# Minibinder design against a Nymphadoravirus DNA binding protein

The target was a DNA binding protein from an unclassified Nymphadoravirus, possibly just one domain of it.

Target sequence: MATKHHTDTTGLDDLDPNVTPARDATNFRRIVAARTAIAEGETELREAVKAAREAGDSWTVIAAALDTTRQAAYQRFGRSNQIEFQIESDSDADEEAVRNMVESRAREHAESAGVTTWKIDRIRSVKLDSGQREHRVRMTLTSER

Starting design: MEWFESEEEVRRYFFRAAREIKQAARELARRASGRERRRIRAILADLYFLQLDFPSSGSSPFNYLDRLDFLWESLREEYQALAA

Here is the predicted structure of the unmutated complex.
């Protein structure tokens, strides 16, 4: 009689309950539930801030409700549909080359976010003392709803 | 596109823009009262500390322009509220 050795050639046995017996999952489920509750709270908070801005509330008022500074409130919520990113290029890149690089990177960000409608809001470019050019880009993603 | 040829050019732009914000905020504060004036004074205080923090080592000069843009937007909100 031969005992068959099970070899994990895929690295997925820890994710298969037919191979790896279930542990007591009470703490695992509690962690998942807590993470879910936090995510739901974050969603509601973002919706409440959005509604406050649409109603004309200033960032000062919103920051008071959040018990934080105006800058922190704006940083966390004022750019929720915006991405900022940075690229570098040689000092001899011209504006057209930079726009093409920015457009390509912006498309990648939009694809990663699953968004098809987006716009580049601003490009700031500076020649650094190092001889490289630094480009800071802000883009807006528009959710289809 | 904002195209700067040196870090010094960014610095000059920053301080020129800061002066414009300060002048606009002071003018608006004369027209405002109570809660609105306090909010405008808070913008001026934030601008003061932002200028003292510039040029901190280790930060991109664009981080300071971004913070300055926020102060402009804050002031614009106060202007719109008073104009209504």
């Amino acid at each position: 009689m031969a005992t068959k050795h099970h070899t994990d050639t895929t690295g997925l046995d820890d994710l298969d309950p037919n191979v790896t017996p279930a542990r007591d999952a009470t703490n695992f489920r509690r962690i998942v539930a807590a993470r879910t509750a936090i995510a739901e709270g974050e969603t509601e908070l973002r919706e409440a801030v959005k509604a406050a801005r649409e109603a004309g509330d200033s960032w000062t008022v919103i920051a008071a409700a959040l018990d934080t500074t105006r800058q922190a409130a704006y940083q966390r919520f004022g750019r929720s549909n915006q991405i900022e990113f940075q690229i570098e290029s040689d000092s001899d890149a011209d504006e057209e080359a930079v726009r093409n690089m920015v457009e390509s990177r912006a498309r990648e960000h939009a694809e990663s976010a699953g968004v098809t409608t987006w716009k580049i809001d601003r490009i700031r470019s500076v020649k650094l003392d190092s001889g490289q050019r630094e480009h800071r880009v802000r883009m807006t993603l528009t959710s289809e709803r | 596109m904002e195209w700067f040829e040196s870090e010094e050019e960014v610095r000059r732009y920053f301080f020129r823009a800061a002066r414009e914000i300060k002048q606009a905020a002071r003018e608006l504060a004369r027209r405002a009262s109570g809660r609105e004036r306090r909010r405008i004074r808070a913008i001026l205080a934030d601008l003061y500390f932002l200028q003292l923090d510039f040029p901190s080592s280790g930060s991109s000069p664009f981080n300071y322009l971004d913070r300055l843009d926020f102060l402009w937007e804050s002031l614009r909100e106060e202007y719109q509220a008073l104009a209504a």

All structures and outcomes here were predicted by a model, and none was measured experimentally.

## Trial 1: R39N + D66S + A81E

Arg39, in the binder's second helix, rested against target Thr60. In its third helix, Ala81 had no lasting contact, while Asp66 formed salt bridges with target Arg122, Arg124 and Arg136 but lay near the negative Glu84.

The variant was expected to be a stronger binder than the start and became the best design so far. Ser66 hydrogen-bonded to Glu84, Asn39 held no contact, and Glu81 grazed target Ser58. Relieving charge repulsion may have outweighed the lost salt bridges, although no change was tested alone.

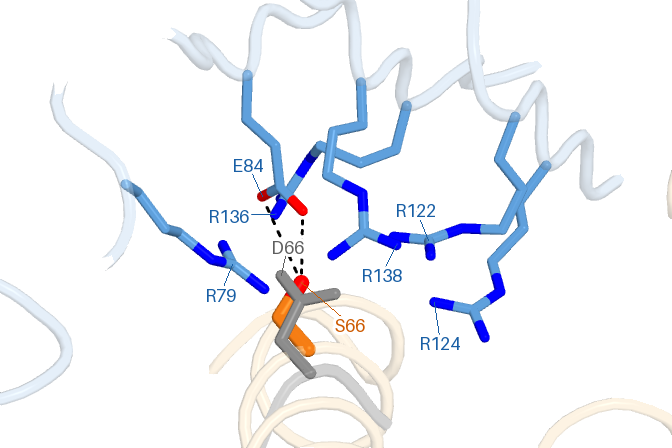
D66S near target Glu84, Arg122, Arg124 and Arg136, with the old side chain gray, the new one orange and target residues blue. Only one of the repeated predictions is pictured each time, with dashes for its possible hydrogen bonds; only those that persist from model to model count as bonds in the text.

## Trial 2: F4I + E5D + A42R

Phe4, on the binder's strand, paired through its backbone with target Ser125 and Lys127 and lay against Ser125 and Val126. Glu5, in the following loop, formed a salt bridge with target Arg133, and second-helix Ala42 had no regular partner.

This combination was far inferior by the score and was dropped. Ile4 kept the pairing but no longer packed against Ser125, Asp5 kept the salt bridge, and Arg42 found no partner. Binder Ser60 and Asn63 lost hydrogen bonds to the target, suggesting a wider disturbance with no clear single cause.

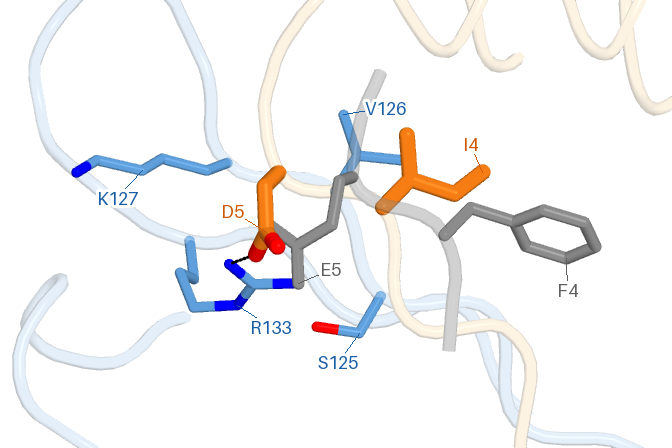
F4I + E5D beside target Ser125, Val126, Lys127 and Arg133.

## Trial 3: E7L + D46E + L65Y

Glu7, in the binder's first helix, touched target Leu128 and hydrogen-bonded to the backbone of Asp129, despite their like charges. Second-helix Asp46 brushed target Gln71, and third-helix Leu65 leaned on target Arg124.

A weaker binder was expected, so the changes were discarded. Leu7 met Val126 and Leu128, Glu46 hydrogen-bonded to Gln71, and Tyr65 stayed against Arg124. Leucine cannot make the side-chain hydrogen bond to Asp129, which was one possible cost.

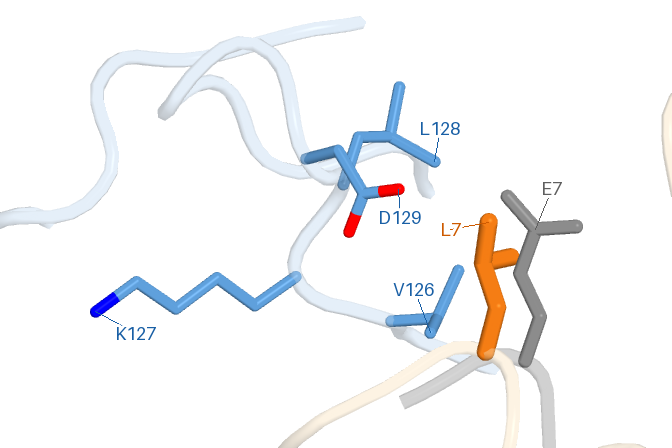
E7L near target Val126, Lys127, Leu128 and Asp129.

## Trial 4: E2F

Glu2, on the binder's strand, made backbone hydrogen bonds with target Ile123 and Ser125 and a salt bridge with Arg124.

The score rated the variant about level with the best design so far, which was retained. Phe2 preserved the backbone bonds and lay against target Arg122 and Arg124, so packing may have compensated for the salt bridge.

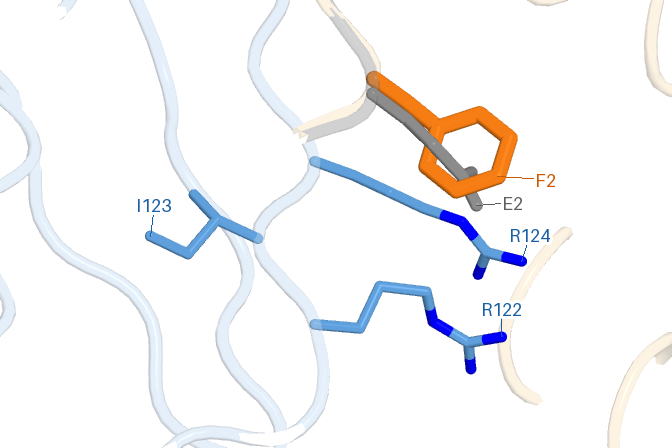
E2F beside target Arg122, Ile123 and Arg124.

## Trial 5: F62L

Phe62, early in the binder's third helix, sat on the target's sheet against Arg124, Ser125, Val126, Glu134 and Arg136.

Leucine proved superior by the score and was carried forward. It kept all those contacts and added target His135. Nearby, binder Ser60 and Ser66 gained hydrogen bonds to target Gln86 and Arg136 respectively, while Asn63 lost one. The smaller side chain probably let the helix settle more snugly.

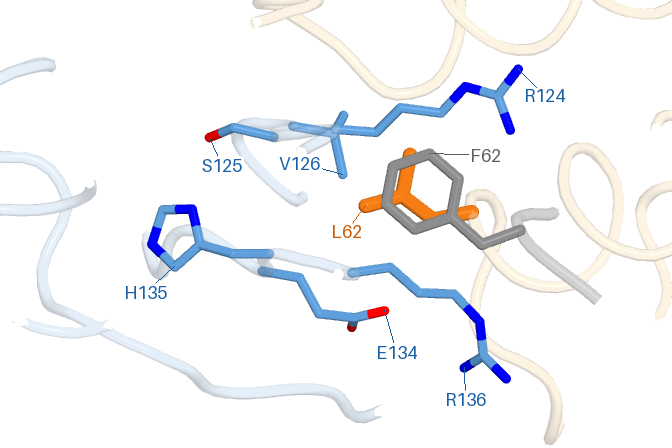
F62L against target Arg124 to Val126 and Glu134 to Arg136.

## Trial 6: R35H

Arg35, in the binder's second helix, now lay against Thr60 on a target helix.

Expected binding was essentially unchanged, and histidine was not adopted. His35 held no lasting contact, suggesting that this one mattered little.

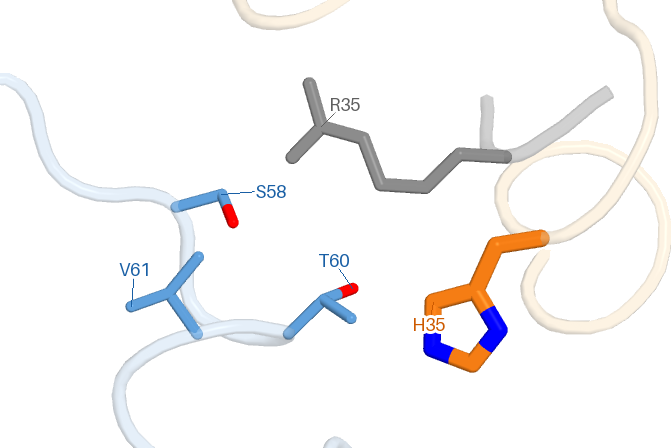
R35H near target Ser58, Thr60 and Val61.

## Trial 7: R35E + S59G + S74L

Binder Arg35 still touched target Thr60, and Ser59, in a loop, had no regular partner. Third-helix Ser74 only skimmed target Arg70.

Together these gave what was expected to be a stronger binder, and it became the best design so far. Leu74 nestled against target Trp59, Arg70 and Tyr74, while Glu35 grazed Val61 and Gly59 stayed free. The backbone of binder Ala42 also gained a hydrogen bond to Arg70. Covering an aromatic patch with leucine was a plausible benefit, but it was not isolated.

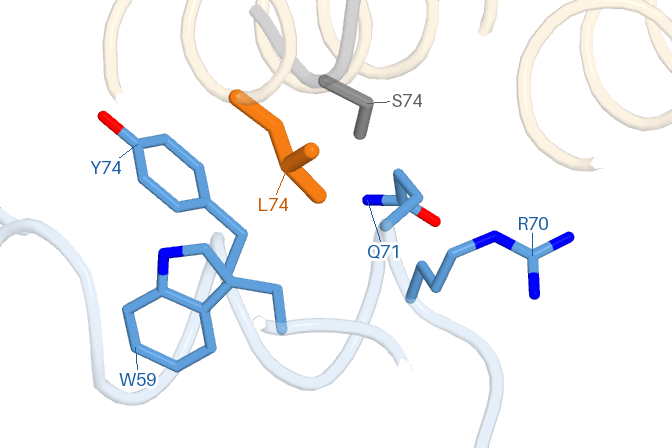
S74L beside target Trp59, Arg70, Gln71 and Tyr74.

## Trial 8: N39R + L62Y + E78R

Binder Asn39 now touched target Thr60, and Leu62 occupied its site on the sheet. Third-helix Glu78 formed a salt bridge with target Arg53 and contacted Ser58 and Trp59.

The result was expected to be a much weaker binder and was set aside. Neither new arginine held a contact. Tyr62 hydrogen-bonded to the target's backbone but lost Ser125 and His135, and binder Ser60 lost its bonds to target Gln86 and Glu134. Both the charge reversal near Arg53 and the added bulk at position 62 could have hurt.

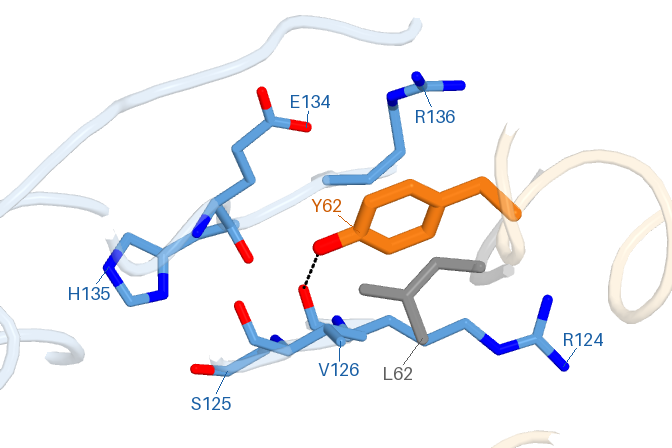
L62Y against target Arg124 to Val126 and Glu134 to Arg136.

## Trial 9: W3Q

Trp3, on the binder's strand, spread across target Asp94, Glu95, Val98, Ser125 and Arg133.

By the score there was little difference, and tryptophan stayed. Gln3 only brushed Glu95 and Ser125. The contacts did not explain why losing so much packing cost so little.

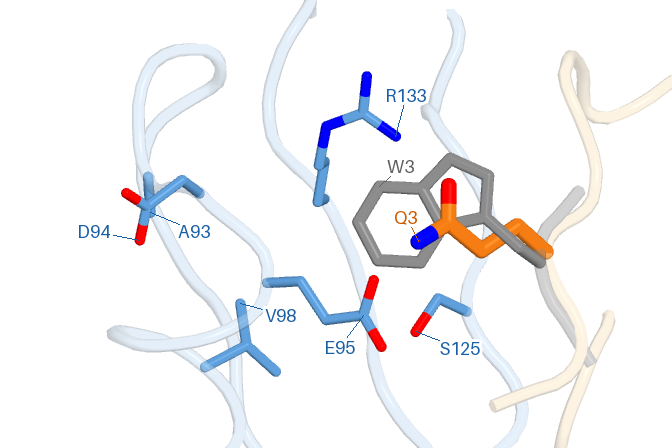
W3Q near target Asp94, Glu95, Val98, Ser125 and Arg133.

## Trial 10: E5Q + D46Q + L65W

Binder Glu5 lightly touched target Lys127 and Arg133, Asp46 now formed a salt bridge with target Arg70, and Leu65 lay against Arg124.

The variant was inferior by the score and was not kept. Gln5 grazed Lys127, Trp65 gained no new partner, and Gln46 hydrogen-bonded to target Gln71. Both Asp46's salt bridge and Ala42's backbone bond to Arg70 were gone, which may have contributed.

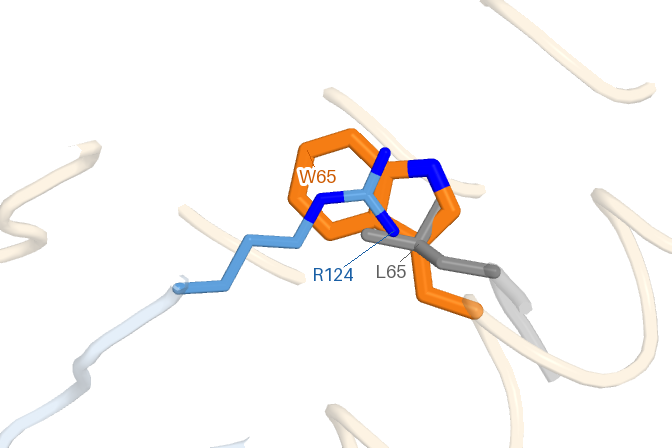
L65W beside target Arg124.

## Trial 11: L65M

Binder Leu65 had a single partner, Arg124 on the target's sheet.

With methionine, the design was expected to bind about as well, and leucine remained. Met65 made the same contact, as might be expected of a similarly sized nonpolar side chain.

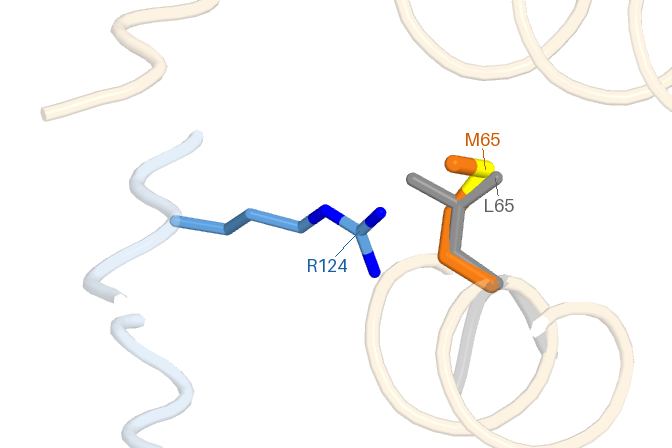
L65M beside target Arg124.

## Trial 12: N39Q + D46T + L65E

Binder Asn39 touched target Thr60, Asp46 paired with Arg70, and Leu65 rested on Arg124.

These changes left the design far inferior by the score, and none was retained. Gln39 moved to Arg70, Thr46 hydrogen-bonded to target Gln71, and Glu65 formed a salt bridge with Arg124. That new pair apparently could not offset losses that included both polar links to Arg70. Because positions 46 and 65 had again changed together, their effects could not be separated.

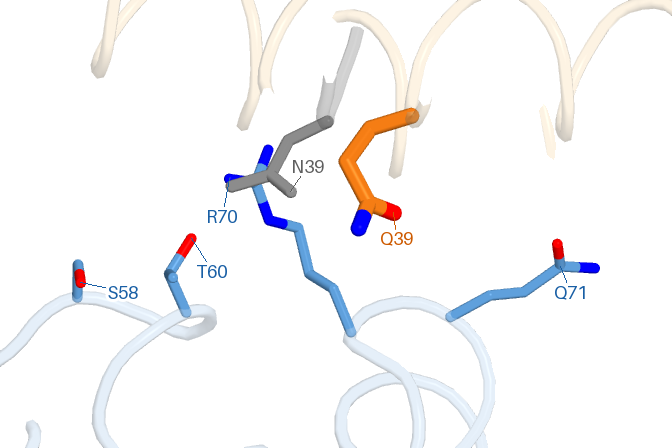
N39Q near target Ser58, Thr60, Arg70 and Gln71.

## Trial 13: P61V

Pro61, at the start of the binder's third helix, lay against target Leu128.

Neither version was clearly superior by the score, so proline stayed. Val61 merely skimmed target Val126, and binder Leu62 lost a backbone bond to target Glu134. Both lost contacts seemed dispensable.

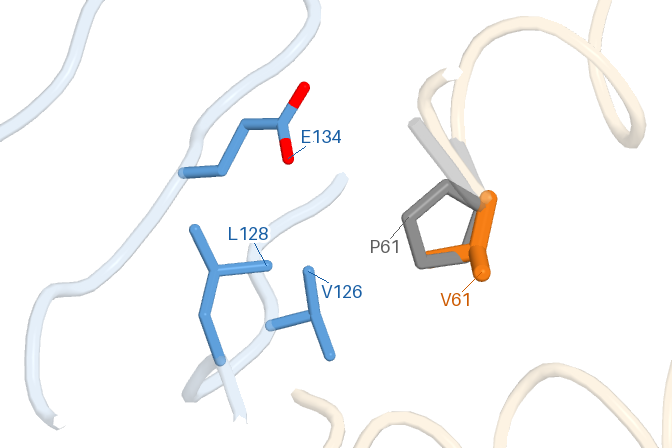
P61V near target Val126, Leu128 and Glu134.

## Trial 14: E5N + S6E + E73W

In the binder's first loop, Glu5 brushed target Lys127 and Arg133, and Ser6 brushed Val126 and Lys127. Third-helix Glu73 lay against target Tyr74 and formed salt bridges with Arg79 and Arg138.

This variant was expected to be a far weaker binder and was rejected. The model could not place it reliably on the target, so no new contacts could be read. Putting a bulky, neutral ring where an acid had paired with two arginines was one possible cause.

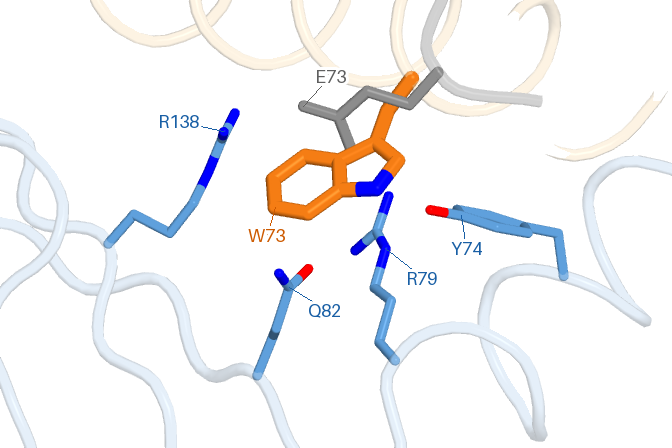
E73W with target Tyr74, Arg79, Gln82 and Arg138.

## Trial 15: E2Q

Binder Glu2 still paired with the target's strand and formed a salt bridge with Arg124.

Expected binding hardly moved, and glutamate was kept. Gln2 retained the backbone bonds and hydrogen-bonded to Arg124. As with E2F, the charge appeared unnecessary.

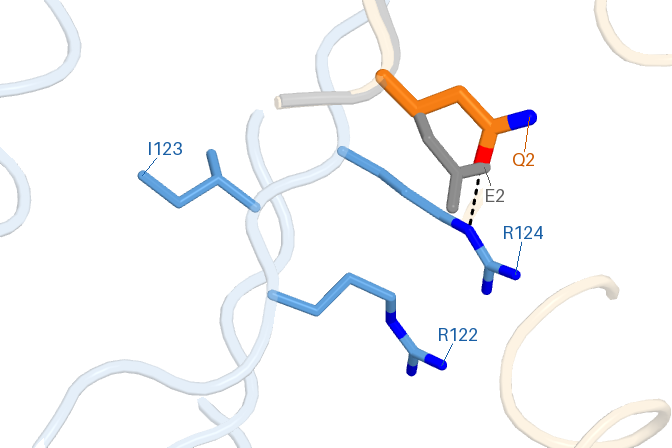
E2Q beside target Arg122, Ile123 and Arg124.

## Trial 16: A42V

Ala42, in the binder's second helix, hydrogen-bonded through its backbone to target Arg70.

Valine was inferior by the score and was not adopted. Val42 lost that bond and only grazed target Gln71. Binder Asp46 lost its salt bridge to Arg70, which paired with binder Glu36 instead, and Asn39 left target Thr60. The branched side chain probably shifted the helix.

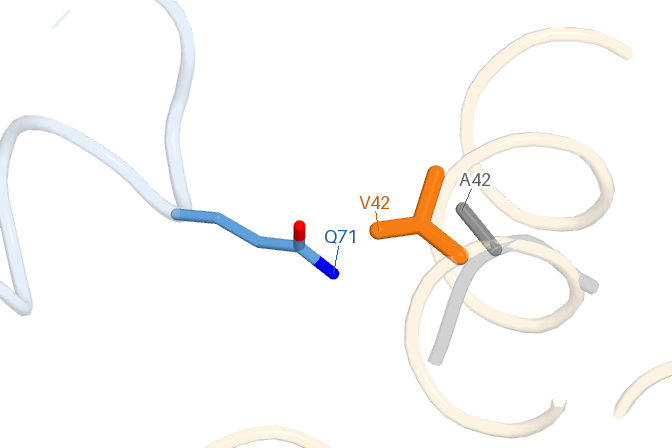
A42V near target Gln71, with the old binder laid onto the new pose.

## Final design

The best design overall came from trial 7 and carried R35E + R39N + S59G + F62L + D66S + S74L + A81E. It was expected to be a much stronger binder than the start, and its interface was modelled with confidence.

Final sequence: MEWFESEEEVRRYFFRAAREIKQAARELARRASGEERRNIRAILADLYFLQLDFPSSGGSPLNYLSRLDFLWELLREEYQELAA

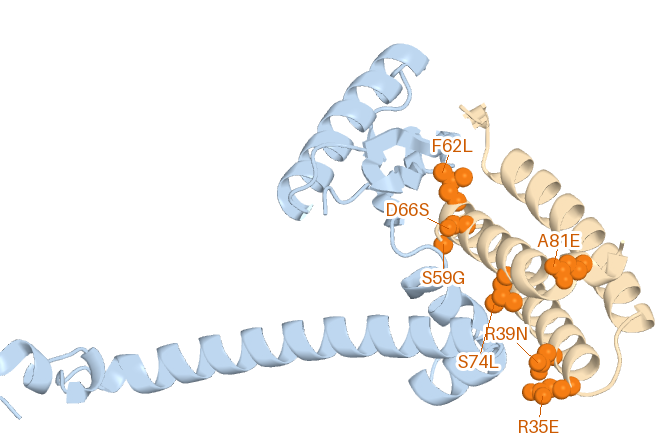
The whole final complex, with the target pale blue, the binder pale orange and side chains that differ from the start as orange spheres.

## What the target wants from a binder

The predictions favored a short binder strand paired with target Ile123, Ser125 and Lys127, plus a helix lying across the target's sheet and neighboring helices. The clearest side-chain preference was leucine over phenylalanine at binder position 62. Serine at 66, facing target Glu84, and leucine at 74, against target Trp59 and Tyr74, also appeared favorable, though each arrived with other changes.

The best design placed acids opposite target arginines: Asp46 with Arg70, Asp69 with Arg122 and Arg124, Glu73 with Arg79 and Arg138, and Glu77 and Glu78 with Arg53. Replacing Asp46, Glu73 or Glu78 always accompanied weaker predicted binding, but none was changed alone. The same held for Phe4 and Glu7.

Binder positions 2, 3, 35 and 61 tolerated the single changes tried, and position 65 accepted methionine. The predictions favored keeping position 42 small and, less certainly, avoiding aromatic rings at 65 and 73 or a positive charge at 78.